# Mutations in a minibinder for a DUF2188 domain-containing protein

The target was a DUF2188 domain-containing protein from Xanthomonadales.

Target sequence: MSPLPFKQGGSIVVVFDIPFESVGPGLWLLQKNEFEVGEFCSRDDALECAINEARRIEAANAASDIVLNIEGNDGVWRAFDTSIKPYASRVQHA

Starting minibinder: NELKEENSGNLLNLIVEVEGVTREEIYELIDLVGEELEKEGIAAAVKPYRKSEGKYELRVFVPLRRLTPEDVERAKEITRRKVKEFLQ

Computed backbone of the complex, before any changes:
Amino acid sequence: MSPLPFKQGGSIVVVFDIPFESVGPGLWLLQKNEFEVGEFCSRDDALECAINEARRIEAANAASDIVLNIEGNDGVWRAFDTSIKPYASRVQHA
Amino acid sequence: NELKEENSGNLLNLIVEVEGVTREEIYELIDLVGEELEKEGIAAAVKPYRKSEGKYELRVFVPLRRLTPEDVERAKEITRRKVKEFLQ
Repeated sequence: MSPLPFKQGGSIVVVFDIPFESVGPGLWLLQKNEFEVGEFCSRDDALECAINEARRIEAANAASDIVLNIEGNDGVWRAFDTSIKPYASRVQHA
Repeated sequence: NELKEENSGNLLNLIVEVEGVTREEIYELIDLVGEELEKEGIAAAVKPYRKSEGKYELRVFVPLRRLTPEDVERAKEITRRKVKEFLQ
């Protein structure tokens, strides 16, 4: 029931939930732990936001661990540590 | 209540199906598991995922990069124990 975990200044684990299905026409909700933190027009936008926010959190607190919990089209949730991203091996292009 | 494990790189995901509980009860259980993990110094997130009425998955997300194998075994033990105690 606390608004935040009592370990806010130390090591924390943050989970972003990205469901496969929208909650309404063109409406995807991004959750951060137990809280809705954004509404998006597409699932890709929600995912992009989660990745960007994860990068900012990691940069601000190296002791933090960020989990992307993504529901596939098969209904199976798959959790990833942001330090090992699906695109970690991709080379950025100019 | 069987404890399932999914390991994907540096993250361990512990999964327990919990039946016959209300929404208030699953959130109470989540807090109990999280509090015990914190007391043992194990950084983890504990979240419920609703499957159907009265049926939830309790998931414990355990980043591995800062934990010893001993810590990991304690996380599994804590999760099993707190779930069993709650459902008695």

Every structure and binding outcome described here was computed, and none was measured in an experiment.

## The binder's sheet and its surroundings

The first candidate combined F61M, P63K and R66G, and predicted affinity fell sharply. On the binder's fourth strand, Phe61 had rested against target Val15, Val67, Asn69 and Ala79, and Pro63 against target Val13 and Asp65. In the following loop, Arg66 had touched target Ala63 and formed a salt bridge with Asp65. The mutant could not be placed reliably on the target. It had given up an aromatic ring, a rigid proline and a charge pair together, so no single loss could be blamed.

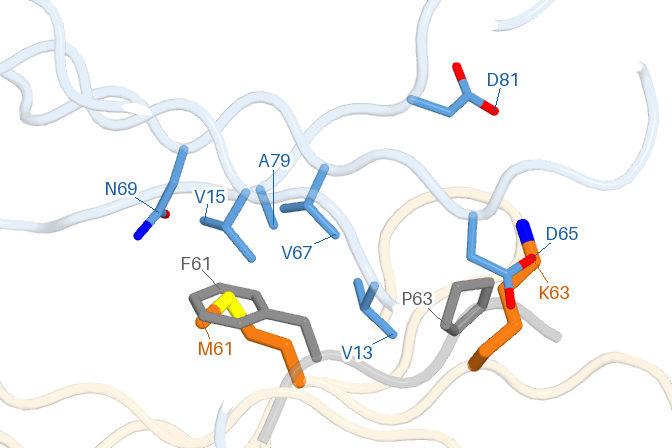
F61M and P63K near target Val13, Val15, Asp65 and Val67, with old side chains in gray, new ones in orange and target residues in blue. The close-ups each come from a single predicted structure, whose polar contacts are dashed; the text goes by what most predictions agree on, which may be fewer bonds.

With E38D, predicted affinity stayed about level. This position in the binder's first helix made no lasting contact with the target as either glutamate or aspartate, so shortening the side chain while keeping its charge apparently mattered little.

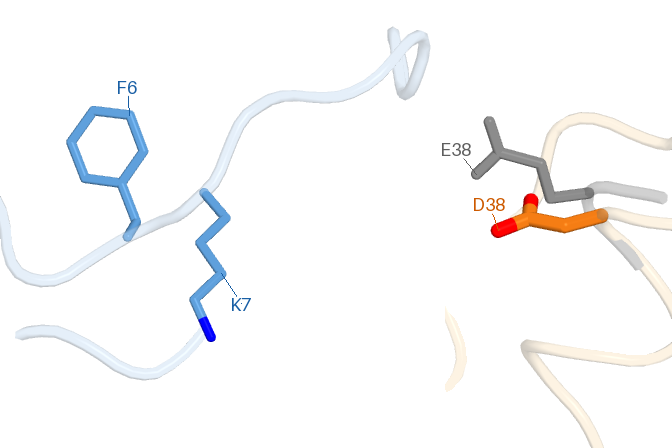
E38D, shown with target Phe6 and Lys7.

A candidate carrying N10W, A45F and K47Y was strongly disfavored by the calculation. The binder's loop residue Asn10 had only grazed the target, but on the third strand Ala45 had touched target Val13. Nearby Lys47 had lain against target Val15 and Asn33, formed salt bridges with Asp17 and Glu34, and hydrogen-bonded to the Asn33 backbone. No dependable binding arrangement emerged for the mutant. Removing a positive charge beside two acids was one plausible cause, and the added aromatic bulk another.

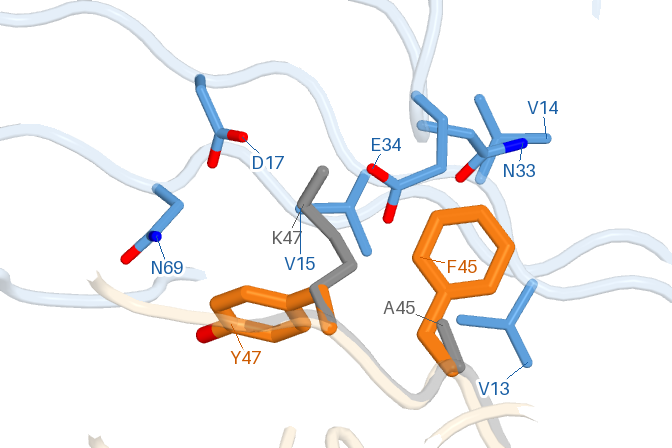
A45F and K47Y with target Val13, Val15, Asp17, Asn33 and Glu34, the variant laid onto the earlier design's pose.

Predicted affinity also fell with G9L, K47R and F61Y. The binder's Gly9, in a loop, had no regular partner on the target. Arginine preserved the charge of Lys47 but changed its reach and shape, while tyrosine added a hydroxyl to a ring lying in largely nonpolar surroundings. The binder's placement became uncertain, leaving the effects of the three mutations unresolved.

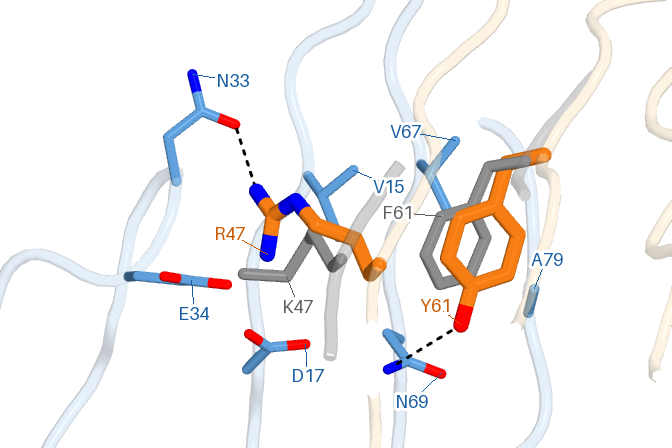
K47R and F61Y beside target Val15, Asp17, Asn33, Glu34 and Val67.

The combination of A45S, F61Y and R66K brought a large drop in predicted affinity, again without a trustworthy model of the complex. Two of the mutations put hydroxyls where the binder had met target valines: Val13 at position 45, and Val15 and Val67 at position 61. Burying a hydroxyl without a partner is generally costly, although the change to the binder residue that had paired with target Asp65 could also have contributed.

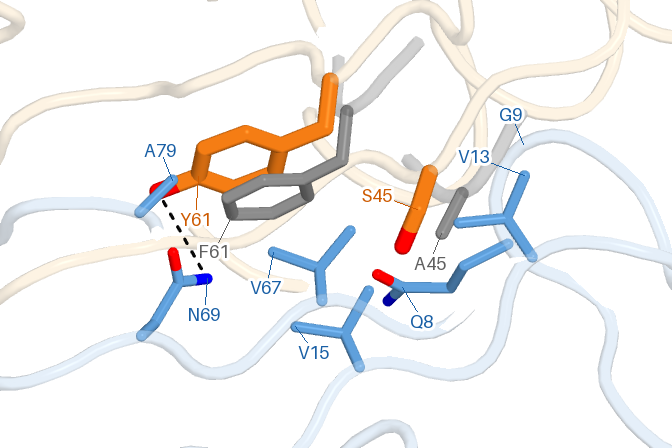
F61Y and A45S with target Val13, Val15, Val67, Asn69 and Ala79.

## Side chains around the central contact

L11K, made alone, was disfavored by the calculation. Leu11, on the binder's second strand, had nestled against target Val67, Ala79 and Phe80, and the lysine version found no well-defined position on the target. The likely reason was that this hydrophobic patch offered little to compensate a charged group for the water it would lose.

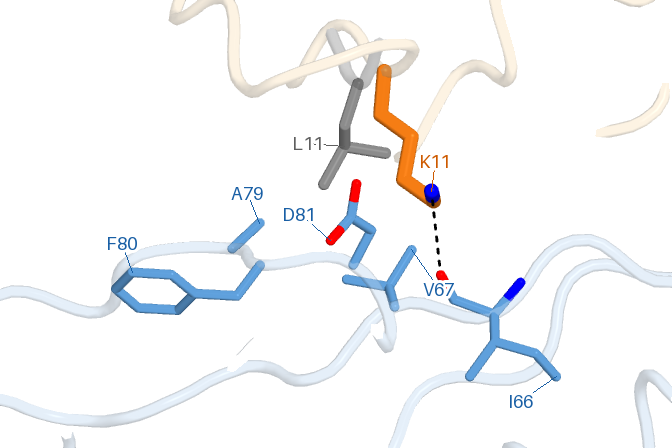
L11K next to target Val67, Ala79 and Phe80.

R65H left predicted affinity essentially unchanged. The binder's loop residue Arg65 had hydrogen-bonded to the backbone of target Ala62 and Ser64 and formed a salt bridge with Asp65, whereas histidine merely brushed Asp65. These polar contacts evidently added little on balance, perhaps because water competes well for such groups on an exposed loop. Arginine was retained.

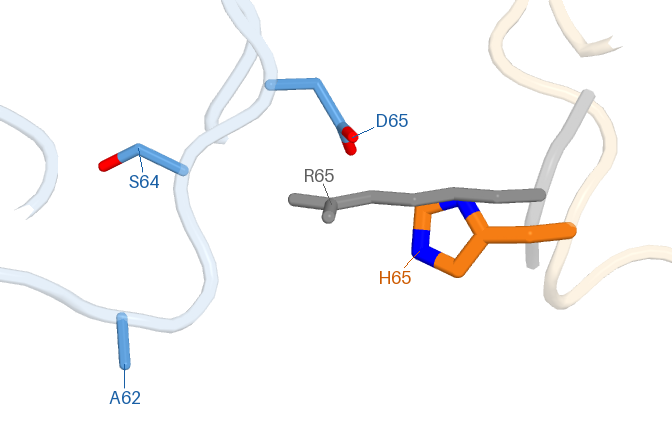
R65H with target Ala62, Ser64 and Asp65.

Predicted affinity rose with R59Q, and this candidate became the best design so far. On the binder's fourth strand, both arginine and glutamine made only glancing contact with target Asn69 and Trp77. Elsewhere, binder Lys51 gained a hydrogen bond to the backbone of target Gly75. A smaller, neutral side chain may have let its neighbors settle more comfortably, but the contacts at position 59 did not themselves explain the gain.

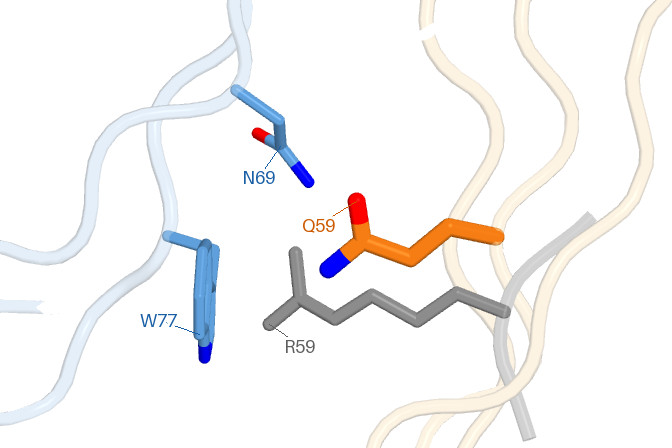
R59Q beside target Asn69 and Trp77.

## The target's valine-rich face

Added to the Gln59 design, A45Y lowered predicted affinity. The binder's small Ala45 had fitted against target Val13, and with tyrosine there the calculation could not settle on a bound arrangement. The ring may have needed more room than that docking geometry allowed.

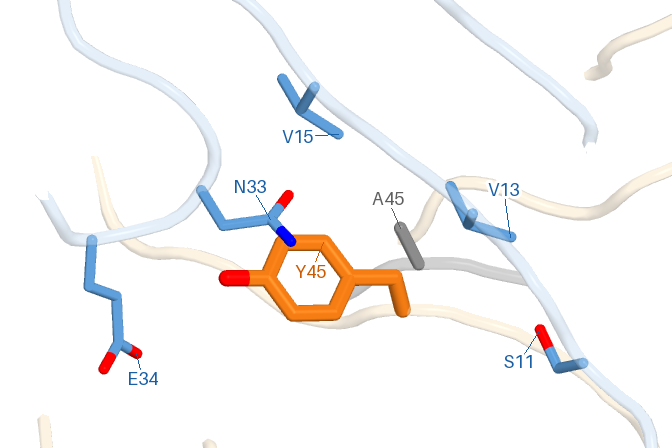
A45Y with target Val13, Val15, Asn33 and Glu34.

When A45Y was accompanied by S8A and L11V, predicted affinity rose sharply, and all three mutations were carried forward in the best design so far. The binder shifted on the target. Its Tyr45 now lay against target Phe6, Val13, Val15, Asn33 and Glu34, and hydrogen-bonded to Glu34. On the first strand, Ser8 had by this stage lacked a stable contact, but Ala8 met target Val67, Ala79 and Phe80. Val11 touched target Asp65 and Val67, where leucine had touched Val67 and Ala79.

The shift brought binder Glu6 against target Arg78 and into a hydrogen bond with the Ala79 backbone. In exchange, binder Tyr27 and Lys47 lost their bonds to target Glu34, and Lys47 left Val15. Since tyrosine alone had been disfavored, its value depended on one or both companion mutations. Smaller side chains at positions 8 and 11 plausibly allowed a repositioning that made room for the ring.

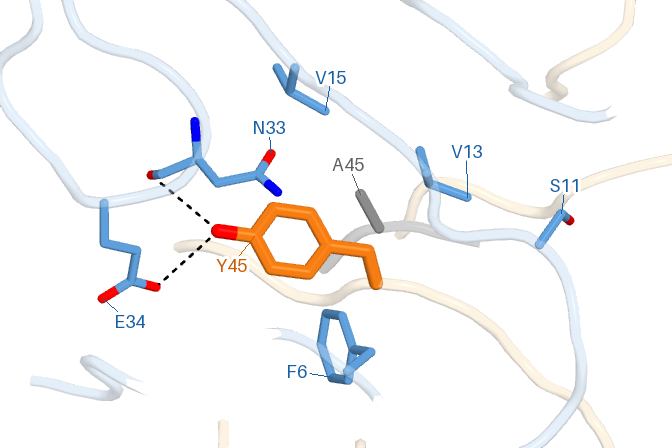
A45Y among target Phe6, Val13, Val15, Asn33 and Glu34.

The calculation neither favored nor disfavored K51E, E57S and F61I together, and they were not kept. The binder's Lys51 and Glu57 had only skimmed target Gly75 and Trp77, respectively, and their replacements made no persistent contact. Ile61 preserved the contacts of phenylalanine with target Val15 and Val67 and added Ala79. The binder moved, its Glu6 trading the backbone hydrogen bond for a salt bridge with target Arg78, and its Ala8 leaving Val67 and Ala79. In this company, at least, a branched aliphatic residue could stand in for the ring.

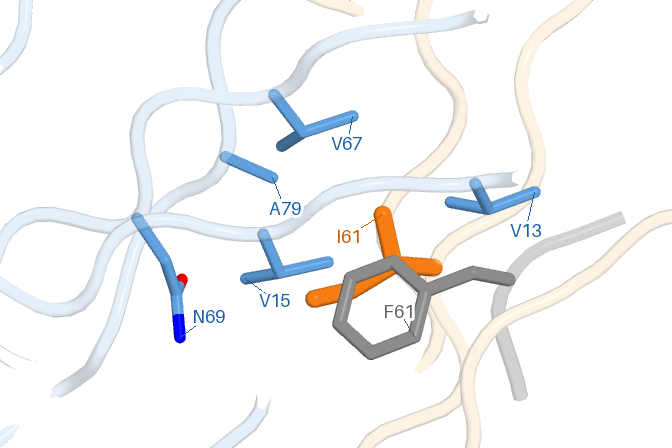
F61I against target Val13, Val15, Val67 and Ala79.

Predicted affinity fell steeply with V11L, Y27K and Q59I. The binder's Leu11 added target Val13 and Ile66 to the contacts valine had made, but Ala8 lost Val67 and Glu6 lost Arg78. Binder Gln59, which by now hydrogen-bonded to target Asn69, gave way to an isoleucine that could not do so. Helix position 27 had no steady partner before or after. Leucine may have crowded the first strand away from the target, though the lost hydrogen bond was an equally reasonable explanation.

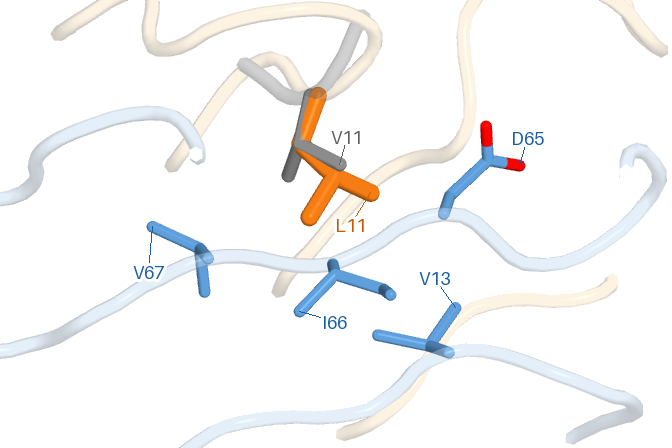
V11L with target Val13, Asp65, Ile66 and Val67.

## Across the strands to the adjoining loop

E6F, K47L and P63A were heavily disfavored as a set. The binder's Glu6 had held target Arg78 and Ala79, its Lys47 had bonded to Asp17 and the Asn33 backbone, and its Pro63 had covered Val13. The mutant was modelled in a different orientation altogether, with its Phe6 at target Asn73, its Leu47 at Phe80 and Pro86, and its Ala63 faintly touching Asp44 and His93. Polar pairs help specify where a binder sits, and removing them may have let it stray, although no mutation was isolated.

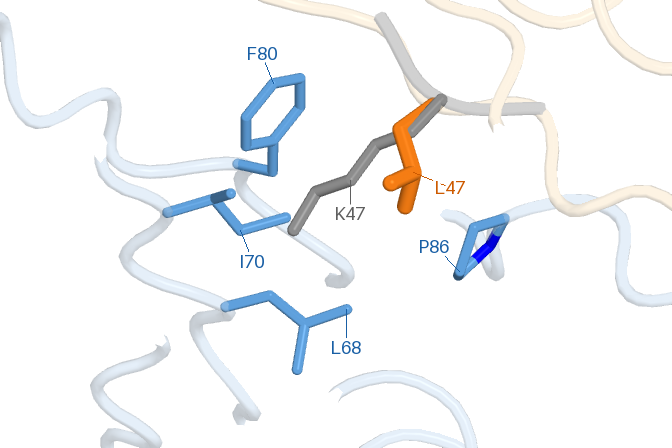
K47L with target Leu68, Ile70, Phe80 and Pro86, the old binder laid onto the new pose.

On its own, F61M caused a large fall in predicted affinity. The binder's Phe61 had bridged target Val15 and Val67, and with methionine no convincing complex was obtained. Hydrophobicity alone therefore seemed insufficient. Phenylalanine and the isoleucine tolerated earlier both present a firmer shape than the slender, flexible methionine, which may have suited this surface better.

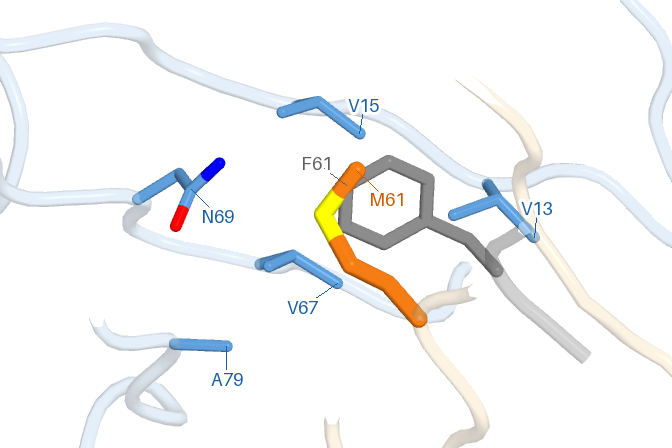
F61M near target Val13, Val15, Val67 and Ala79.

The calculation favored V46A, which joined the best design so far. Val46, between Tyr45 and Lys47 on the binder's third strand, had no consistent target contact, and alanine only just reached target Gln8. Binder Arg65 meanwhile lost its hydrogen bond to the backbone of target Ala62. These contacts did not account for the improvement, which may have come from a subtle adjustment of the strand.

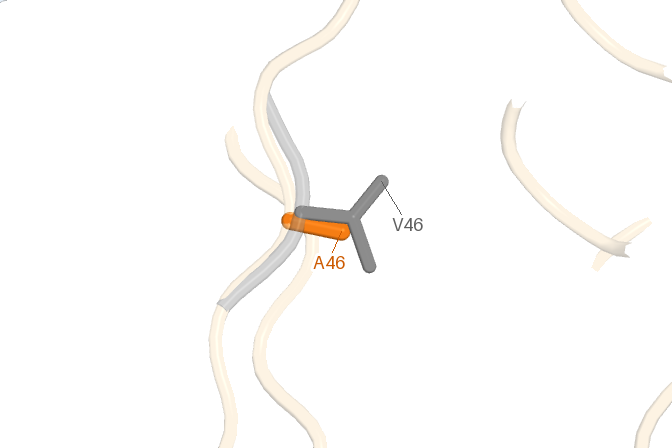
V46A, with no target residue close enough to be drawn.

Predicted affinity declined with R66I. The binder's Arg66 no longer had a stable partner in this design, whereas isoleucine touched target Ser11, and binder Arg65 regained its bond to the Ala62 backbone. The added contacts gave no reason for the decline. A greasy residue may have been ill suited to this loop, or arginine may have helped through longer-range attraction to the target's acids.

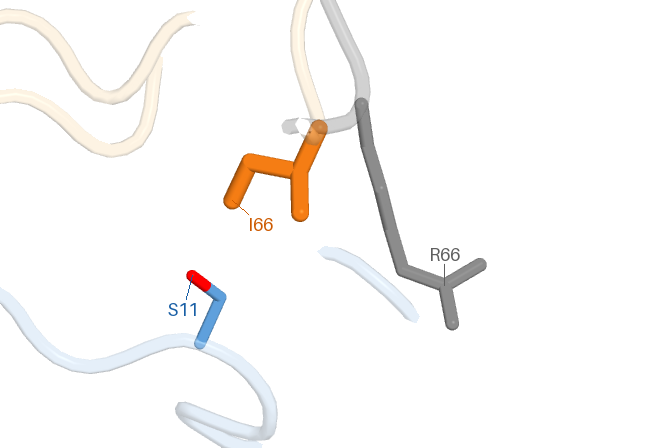
R66I beside target Ser11, the old binder laid onto the new pose.

## The polar patch around target Asp17

Y49F removed only a hydroxyl, yet predicted affinity dropped sharply. Tyr49, on the binder's third strand, had hydrogen-bonded to target Asp17 and Asn69 while lying against Asp17 and Trp77. Phenylalanine kept only the Trp77 contact. The binder shifted, its Lys47 losing the Asn33 backbone and its Arg65 exchanging target Ala63 for Ala62. The hydroxyl thus appeared to hold the wider interface in register.

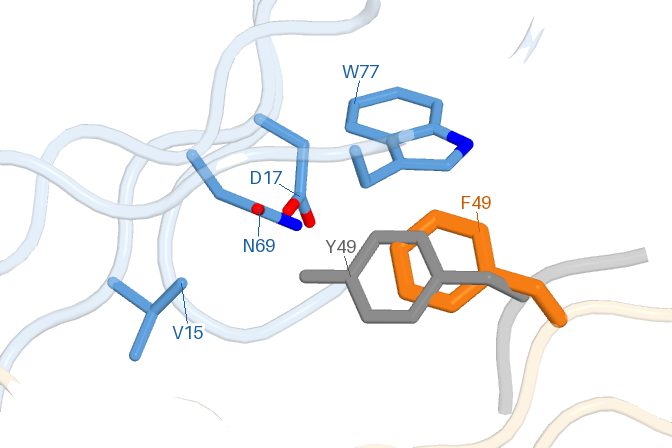
Y49F with target Val15, Asp17, Asn69 and Trp77.

K47R was disfavored by the calculation. Arginine kept the salt bridge with target Asp17 and touched Glu34, but lost the hydrogen bond that lysine had made to the Asn33 backbone. As the binder moved, its Gly9 and Asn10 gained hydrogen bonds to target Ala79 and Asp81, respectively, and its Ala8 met Arg78. However, Glu6 lost its bond to Ala79, and Ala8 left Val67 and Ala79. The compact amino group of lysine seemed to fit here better than the broad guanidinium of arginine.

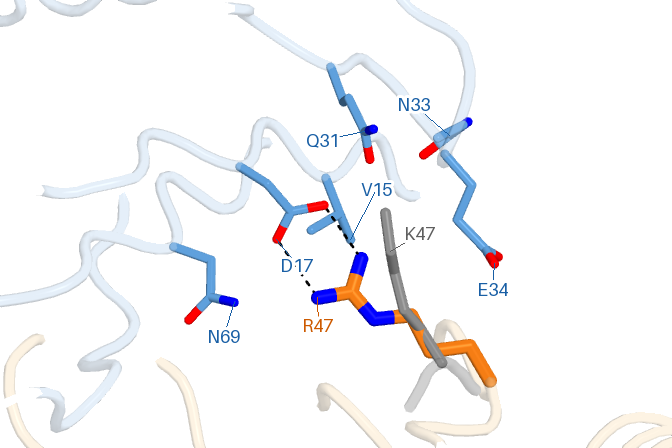
K47R with target Asp17, Gln31, Asn33 and Glu34.

## The interface as a whole

The best design overall carried S8A, L11V, A45Y, V46A and R59Q. Its predicted affinity was far above that of the starting design, and its interface was modelled with confidence.

Final minibinder: NELKEENAGNVLNLIVEVEGVTREEIYELIDLVGEELEKEGIAAYAKPYRKSEGKYELQVFVPLRRLTPEDVERAKEITRRKVKEFLQ

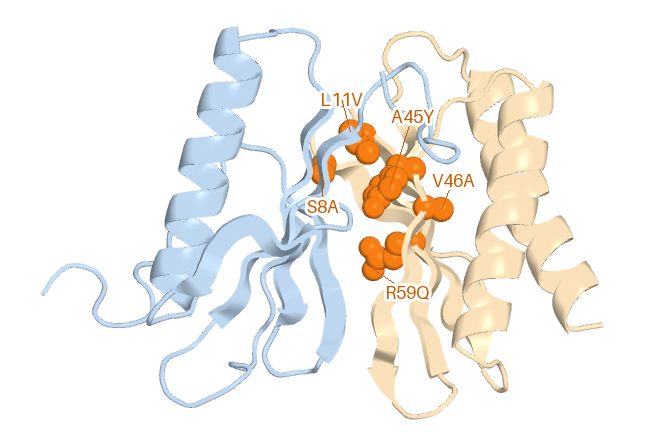
The whole final complex, with the target in pale blue, the binder in pale orange and the side chains that differ from the start as orange spheres.

The predictions favored closely fitted nonpolar side chains over the target's valine-rich face. Binder Phe61 covered Val15 and Val67, Pro63 covered Val13, and the small Ala8 and Val11 flanked Val67. Tyrosine at binder position 45, hydrogen-bonded to target Glu34, was favored only together with those two small residues. Alanine was preferred to valine at position 46, for reasons the contacts left open.

At the polar patch, the predictions favored Tyr49 with its hydroxyl bonded to target Asp17 and Asn69, Lys47 linking Asp17 to the Asn33 backbone, and neutral Gln59 beside Asn69. Binder Glu6 held the target's Ala79 backbone, though it was never varied alone. Helix position 38 and loop position 65 each tolerated the replacement tried.

The calculation argued against lysine at binder position 11, methionine at 61, phenylalanine at 49, arginine at 47 and isoleucine at 66. Keeping a residue's charge or hydrophobicity, or merely adding contacts, was not enough to preserve predicted affinity for this target.